The target was a PIN domain nuclease from an Acinetobacter toxin-antitoxin system: MRILIDTHILLWALHAPEKLSEKQIHALENSANQIFVSSISIAELMIKCSIGKLQIDGNLLDFVQQLGFEYLDYNAQSAMGLKDLPFIHRDPFDRMLITQANYHHCILMSNDEVIQRYDCKVF

The starting binder was a nanobody, numbered sequentially along its chain: EVQLVESGGGLVQAGGSLRLSCVASGIHIRFRELAWYRQPPGNERDWVATINAMGTSYADSVKGRFTVSRDNAKNTLYLQMNSLEPEDTATYYCWDRRTDIWGQGTLVTVSS

The site was largely helical, combining hydrophobic residues (L14, I25, L28, F63, L67, F69) with acidic ones (E18, E22, E29). The binder's CDR1 lay across target I25, E29 and L67, its CDR2 met L14 and H15, and its CDR3 arginines faced E18 and E22. All structures and binding outcomes were computed rather than measured.

## Variant 1

In R30->F + F31->M + R32->K + R97->L, binder R30 had touched target L67, and F31 had contacted I25, L28, E29, L67 and F69. R32 and R97 had formed salt bridges with E29 and E18, respectively. The complex was predicted to form far less readily than with the starting design, which remained the current lead. No reliable pose emerged, so no single substitution could be blamed.

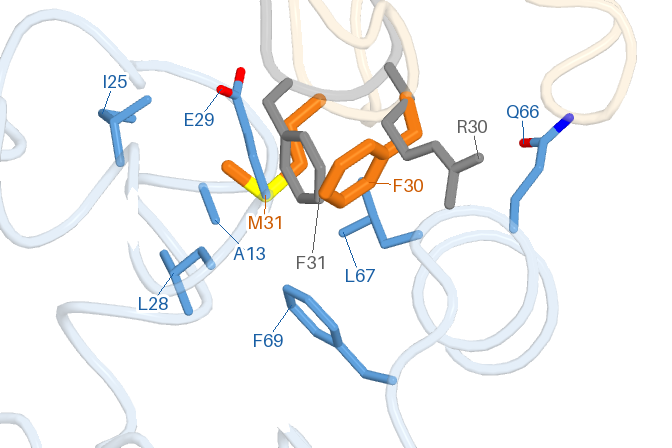
F31->M + R30->F near target I25, L28 and L67, with old side chains gray, new ones orange and target residues blue. Only one of the repeated predictions is pictured each time, with dashes for its possible hydrogen bonds; a bond that most other predictions lack is treated as absent in the text.

## Variant 2

H28->A + R30->K + R32->Y + M54->I replaced H28, beside target E29, along with R30 at L67 and the salt-bridging R32. Binder M54 had shared a backbone hydrogen bond with target L14 and touched L14, H15, I56 and F63. The set was predicted to favor binding and became the current lead.

The A28 backbone and Y32 both hydrogen-bonded to target E29, Y32 also rested against I25, and K30 bonded to the L67 backbone. I54 kept the methionine's contacts. Tyrosine plausibly suited this mixed polar and hydrophobic surface, although its contribution was not isolated.

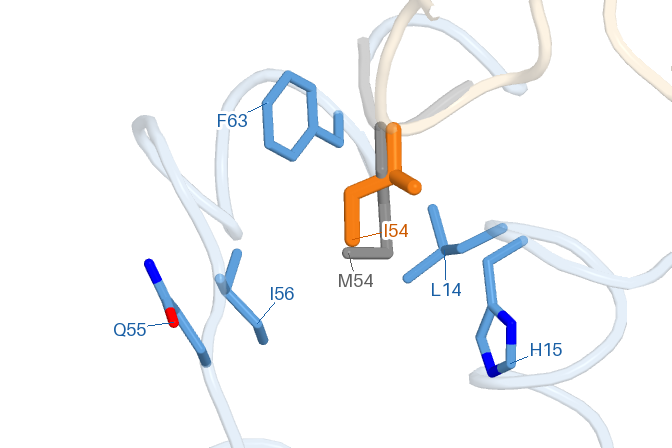
M54->I beside target L14, H15, I56 and F63.

## Variant 3

K30->R + A53->V + I54->A + T99->N changed the lysine bonded to target L67, both residues bonded to the L14 backbone, and a threonine without steady contacts. Predicted affinity fell sharply relative to the current lead. The binder could not be placed reliably; shortening I54 may have sacrificed hydrophobic contact.

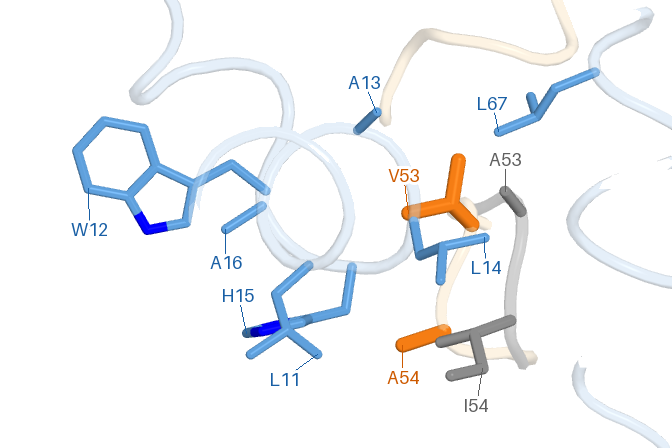
A53->V + I54->A, overlaid on the earlier pose, near target L14, H15 and L67.

## Variant 4

Before I27->P + N52->Q, binder I27 had only grazed target E29, while N52 had hydrogen-bonded to the H15 backbone. The complex was expected to form far less readily. Its geometry was uncertain, but proline could have distorted CDR1, or the longer glutamine could have fitted poorly.

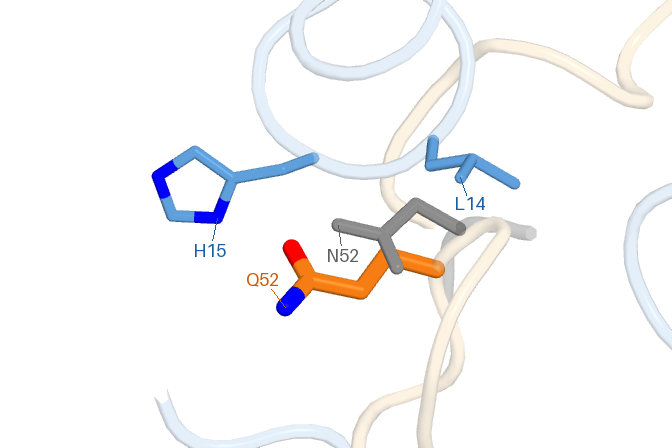
N52->Q beside target L14 and H15.

## Variant 5

A28->S + Y32->H + I54->A + T56->A altered both hydrogen-bond partners of target E29, the isoleucine at L14 and I56, and a threonine without a steady partner. It was computed to be unfavorable for binding.

S28 touched target E29 without the hydrogen bond, H32 merely brushed P17, and A54 no longer reached I56. Binder R98 gained contact with E18 but lost I25 and its bond to S21. Together, these losses probably loosened the interface.

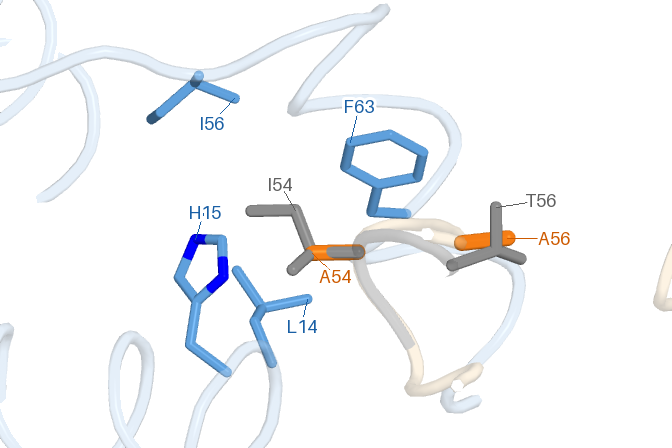
I54->A + T56->A with target L14, H15, I56 and F63.

## Variant 6

Y32->M + R97->L removed the tyrosine spanning target I25 and E29 and the arginine lying against E18. Modelled affinity dropped steeply, and no dependable pose was found. Neither new side chain could donate a hydrogen bond, a possible disadvantage beside two glutamates.

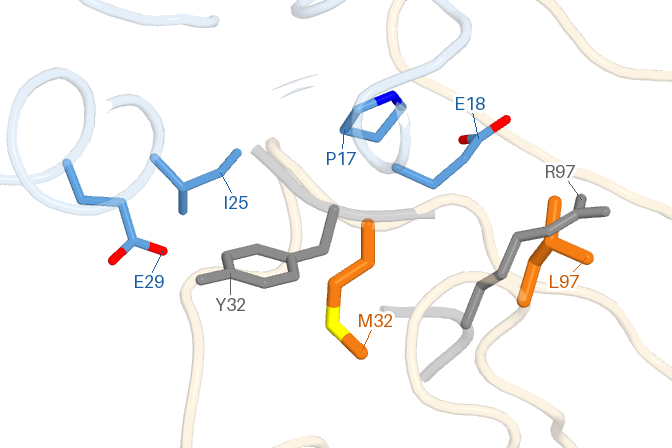
Y32->M + R97->L near target E18, I25 and E29.

## Variant 7

Y32->R + R98->L exchanged the same tyrosine together with R98, which had touched target I25 and bonded to the L20 and S21 backbone. The complex was predicted to form much less readily. New contacts could not be assigned, but leucine presumably could not reproduce arginine's polar interactions.

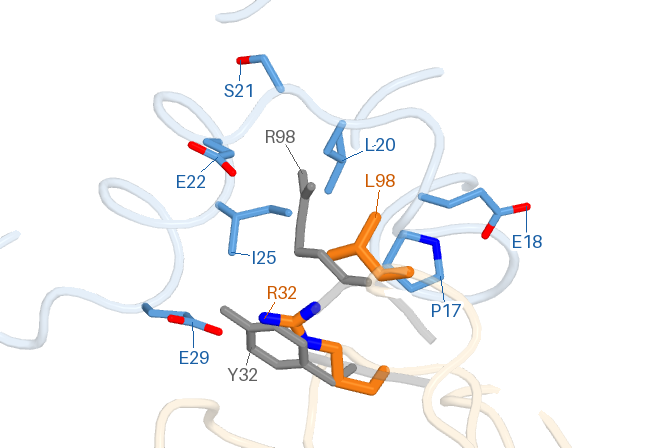
R98->L + Y32->R near target L20, S21, I25 and E29.

## Variant 8

A28->S + I54->M changed the alanine bonded to target E29 and the isoleucine against L14, H15, I56 and F63. The pair was predicted to be strongly unfavorable and gave no trustworthy pose. The contacts did not explain this, since methionine had reached those same residues in the starting design.

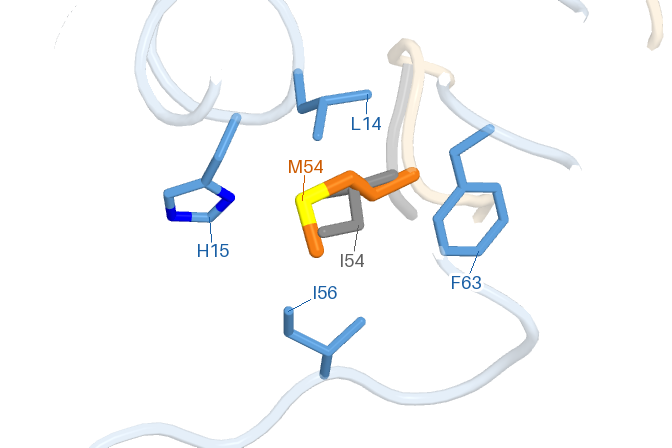
I54->M beside target L14, H15, I56 and F63.

## Variant 9

In K30->R + Y32->H, the outgoing residues had hydrogen-bonded to target L67 and E29, respectively. Computed affinity fell far below that of the current lead, with the binder's placement unresolved. Histidine may have failed to span I25 and E29, as in variant 5.

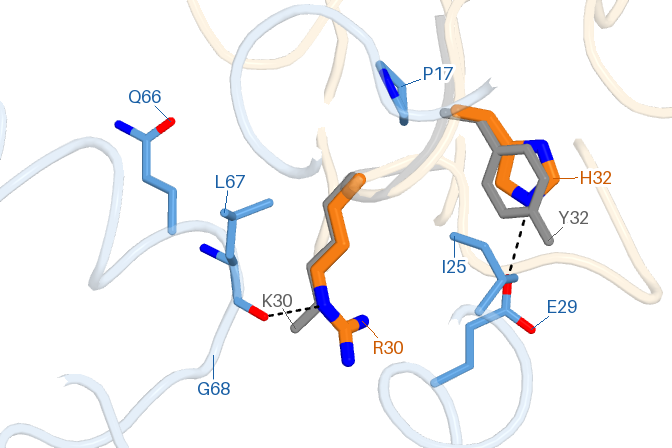
K30->R + Y32->H near target I25, E29 and L67.

## Variant 10

I27->L + Y32->F + I54->L + R98->V affected CDR1 at target I25 and E29, CDR2 around L14, and CDR3 at L20 and S21. The complex was expected to form far less readily. No pose was convincing, though losing the hydrogen-bonding groups of Y32 and R98 offered one explanation.

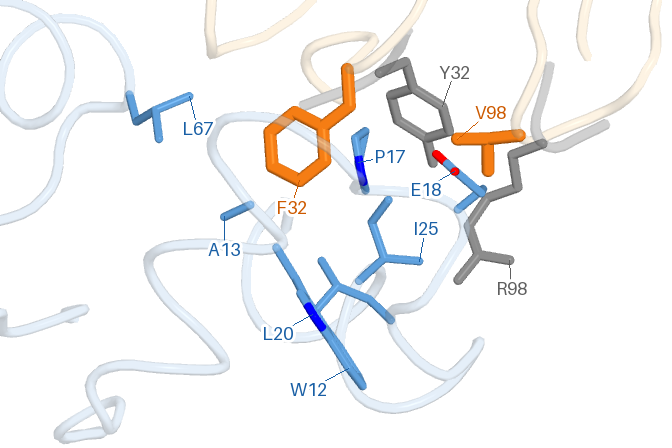
R98->V + Y32->F, overlaid on the earlier pose, near target P17, L20 and I25.

## Variant 11

F31->L + N52->K + R97->D + R98->Y replaced the ring among target I25, L28, L67 and F69, the asparagine bonded to H15, and the arginines at E18 and L20. It was modelled as highly unfavorable, without a settled pose. Removing both arginines and adding aspartate probably suited the acidic surface poorly.

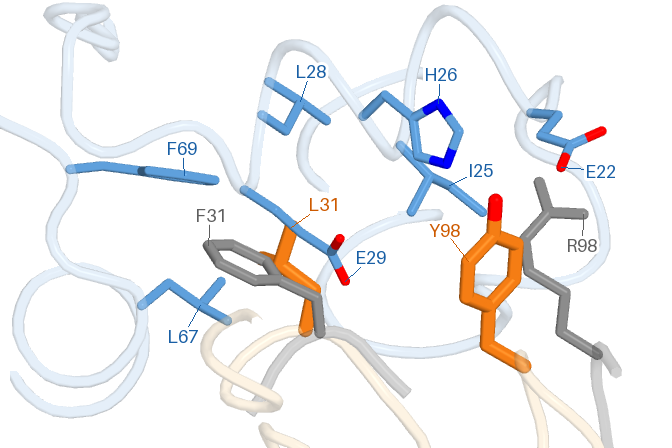
F31->L + R98->Y near target E22, I25, L28 and F69.

## Variant 12

F31->Y + N52->F + I54->F + R98->S altered the hydrophobic contacts at target L28 and F63 and the hydrogen bonds to H15, L20 and S21. Predicted affinity declined sharply. The arrangement was uncertain, but three larger aromatic side chains might have crowded the interface.

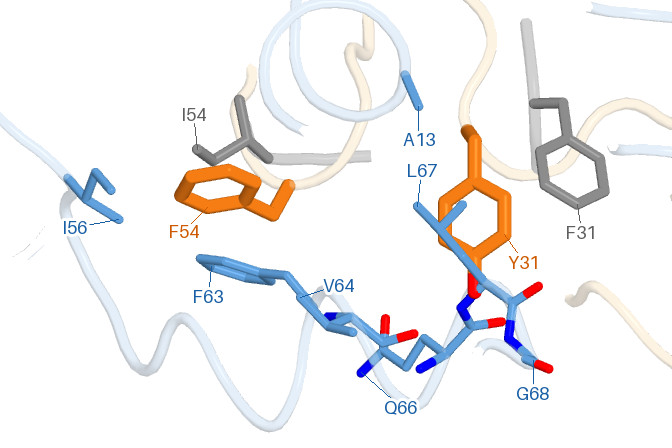
I54->F + F31->Y, overlaid on the earlier pose, near target I56, F63 and L67.

## Variant 13

Before Y32->F + A53->M, binder Y32 had bonded to target E29 and A53 had nestled against L14 and L67. The complex was computed to form far less readily, and its contacts could not be established. The missing hydroxyl, the longer side chain at 53, or both could have been responsible.

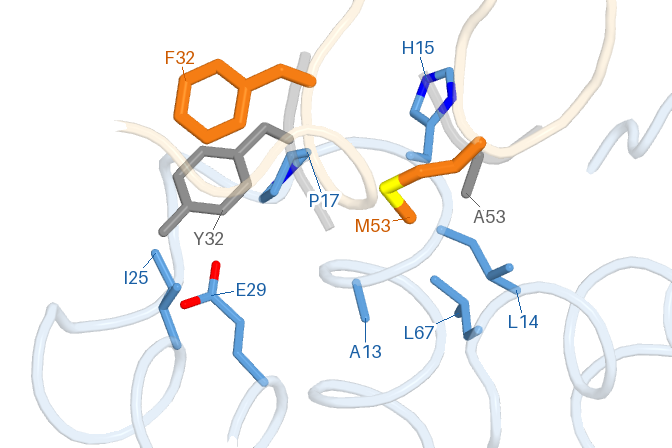
A53->M + Y32->F near target L14, I25, E29 and L67.

## Variant 14

K30->L + F31->V + N52->S + R98->V changed three residues bonded to the target backbone, at L67, H15, L20 and S21, and the ring against L28 and F69. The set was predicted to be very unfavorable. With no credible pose, the polar and hydrophobic effects could not be separated.

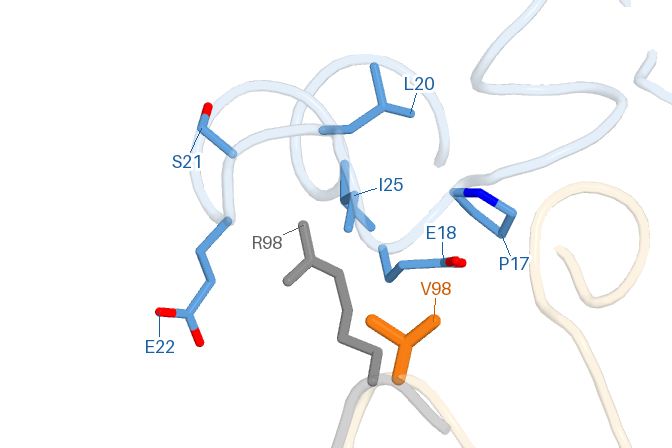
R98->V near target L20, S21, E22 and I25.

## Variant 15

In K30->R + N52->V, the original residues had hydrogen-bonded to the backbone of target L67 and H15, respectively. Predicted affinity rose, and this variant became the current lead.

R30 preserved the lysine's interactions, while V52 lay against target H15 without a hydrogen bond. Binder R98 lost its bond to S21. Compact nonpolar contact at H15 may have supplied the gain, although neither substitution was tested alone.

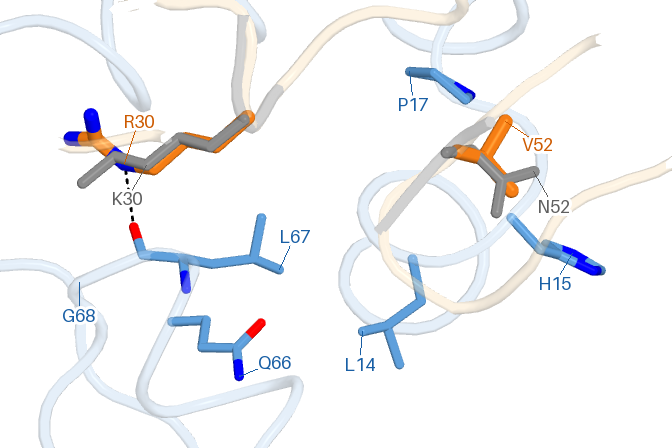
K30->R + N52->V near target H15 and L67.

## Variant 16

A53->V + G55->E replaced the alanine against target L14 and L67 and a glycine with no lasting contact. The complex was predicted to form more readily, and both substitutions entered the current lead.

V53 kept the backbone bond to target L14 and additionally reached F63. E55 found no steady partner, while binder R98 gained contact with E18 and a salt bridge to E22. Valine plausibly filled the hydrophobic patch better, though an indirect effect of E55 remained possible.

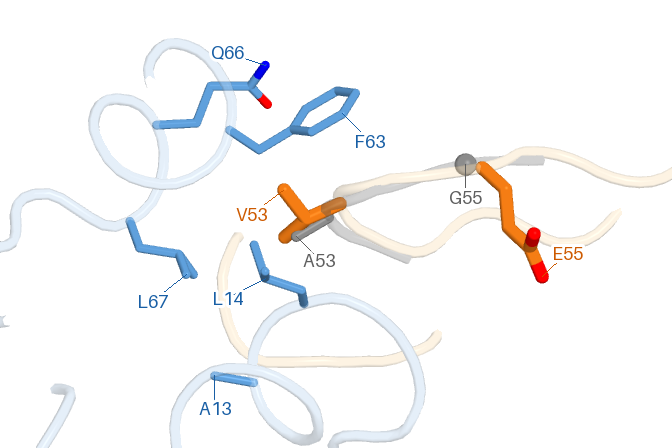
A53->V + G55->E near target L14, F63 and L67.

## Variant 17

V53->L + R97->F exchanged the valine touching target L14, F63 and L67 and an arginine then salt-bridged to E18. The pair was computed to be strongly unfavorable, leaving the pose undetermined. Leucine may have been too large, and phenylalanine could not supply the charge.

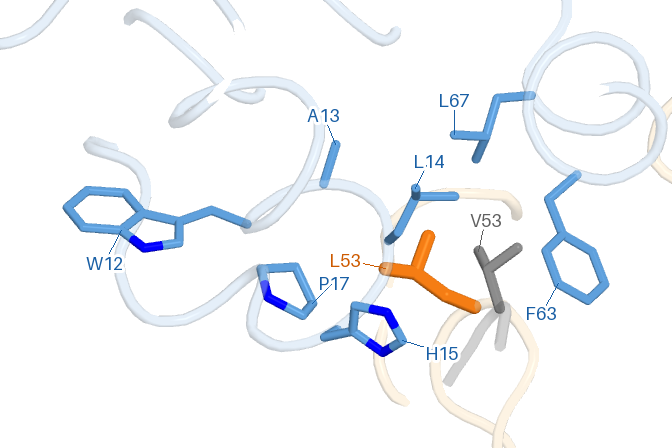
V53->L beside target L14, F63 and L67.

## Variant 18

V52->N + V53->A + I54->A + T56->A replaced the CDR2 stretch covering target L14, H15, F63 and L67, plus the unengaged threonine. Expected affinity fell steeply, and no reliable complex was obtained. Stripping hydrophobic bulk from three consecutive positions was the likely cause.

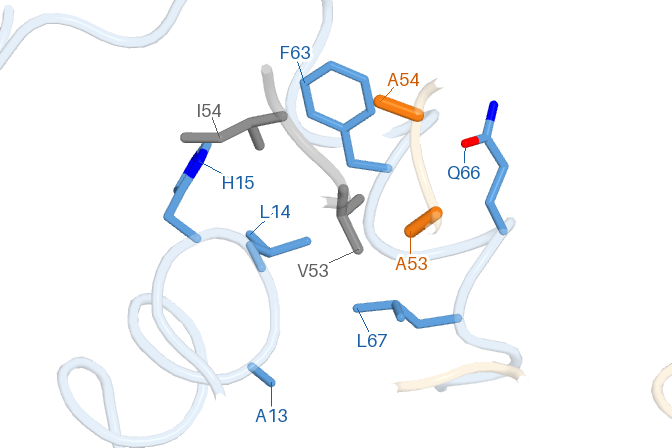
V53->A + I54->A near target L14, H15, F63 and L67.

## Variant 19

Before A28->K + E33->F, the binder's A28 backbone had bonded to target E29, and E33 had sat near the similarly charged E18. The complex was predicted to form less readily, so the current lead was retained.

K28 added interactions with target E29 and F33 met P17, but the R30 bond to L67, the V53 bond to L14 and the R98 salt bridge to E22 disappeared. Those losses apparently outweighed the local gains.

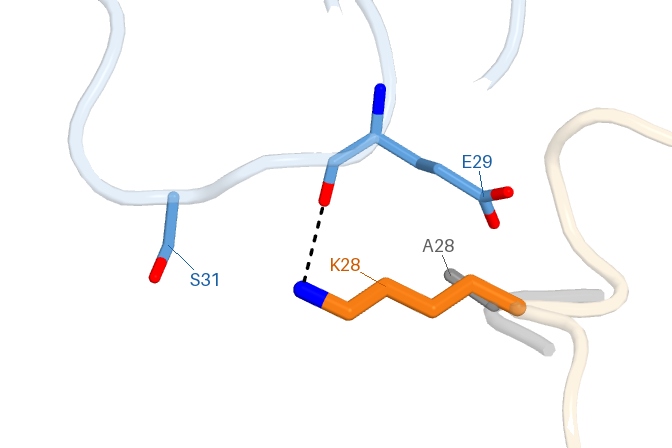
A28->K beside target E29 and S31.

## Final design

The best design was variant 16, predicted to bind far better than the start, with moderate confidence in its modelled interface. It carried H28->A + R32->Y + N52->V + A53->V + M54->I + G55->E, position 30 having returned to arginine.

Its sequence was: EVQLVESGGGLVQAGGSLRLSCVASGIAIRFYELAWYRQPPGNERDWVATIVVIETSYADSVKGRFTVSRDNAKNTLYLQMNSLEPEDTATYYCWDRRTDIWGQGTLVTVSS

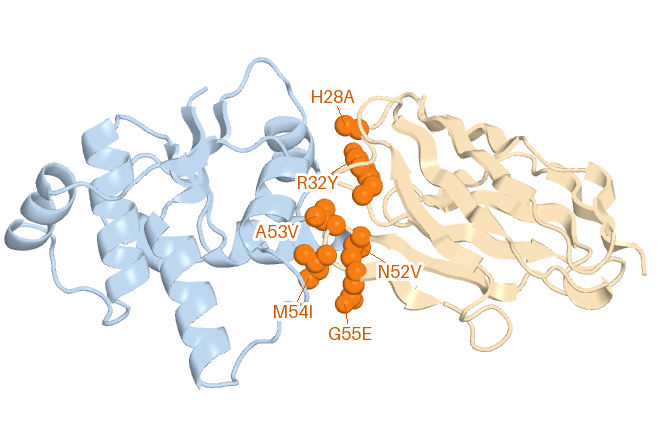
The final complex, with the target pale blue, the binder pale orange and side chains differing from the start as orange spheres.

Because substitutions always came in groups, preferences at individual positions remained inferences. In CDR1, the predictions favored a small A28 with its backbone bonded to target E29, arginine or lysine at 30 against L67, F31 on the hydrophobic patch, and Y32 spanning I25 and E29. In CDR2, they favored the beta-branched V52, V53 and I54 over target L14, H15 and F63, with the backbone bonds to L14 intact. In CDR3, they favored arginines at 97 and 98 facing target E18 and E22.

The predictions disfavored combinations that replaced binder F31, Y32 or either CDR3 arginine, enlarged position 53 beyond valine, or exchanged I54 for a smaller, bulkier or differently shaped residue. Overall, the modelled site preferred closely fitted hydrophobic side chains, flanked by hydrogen-bond donors and positive charges directed at its glutamates.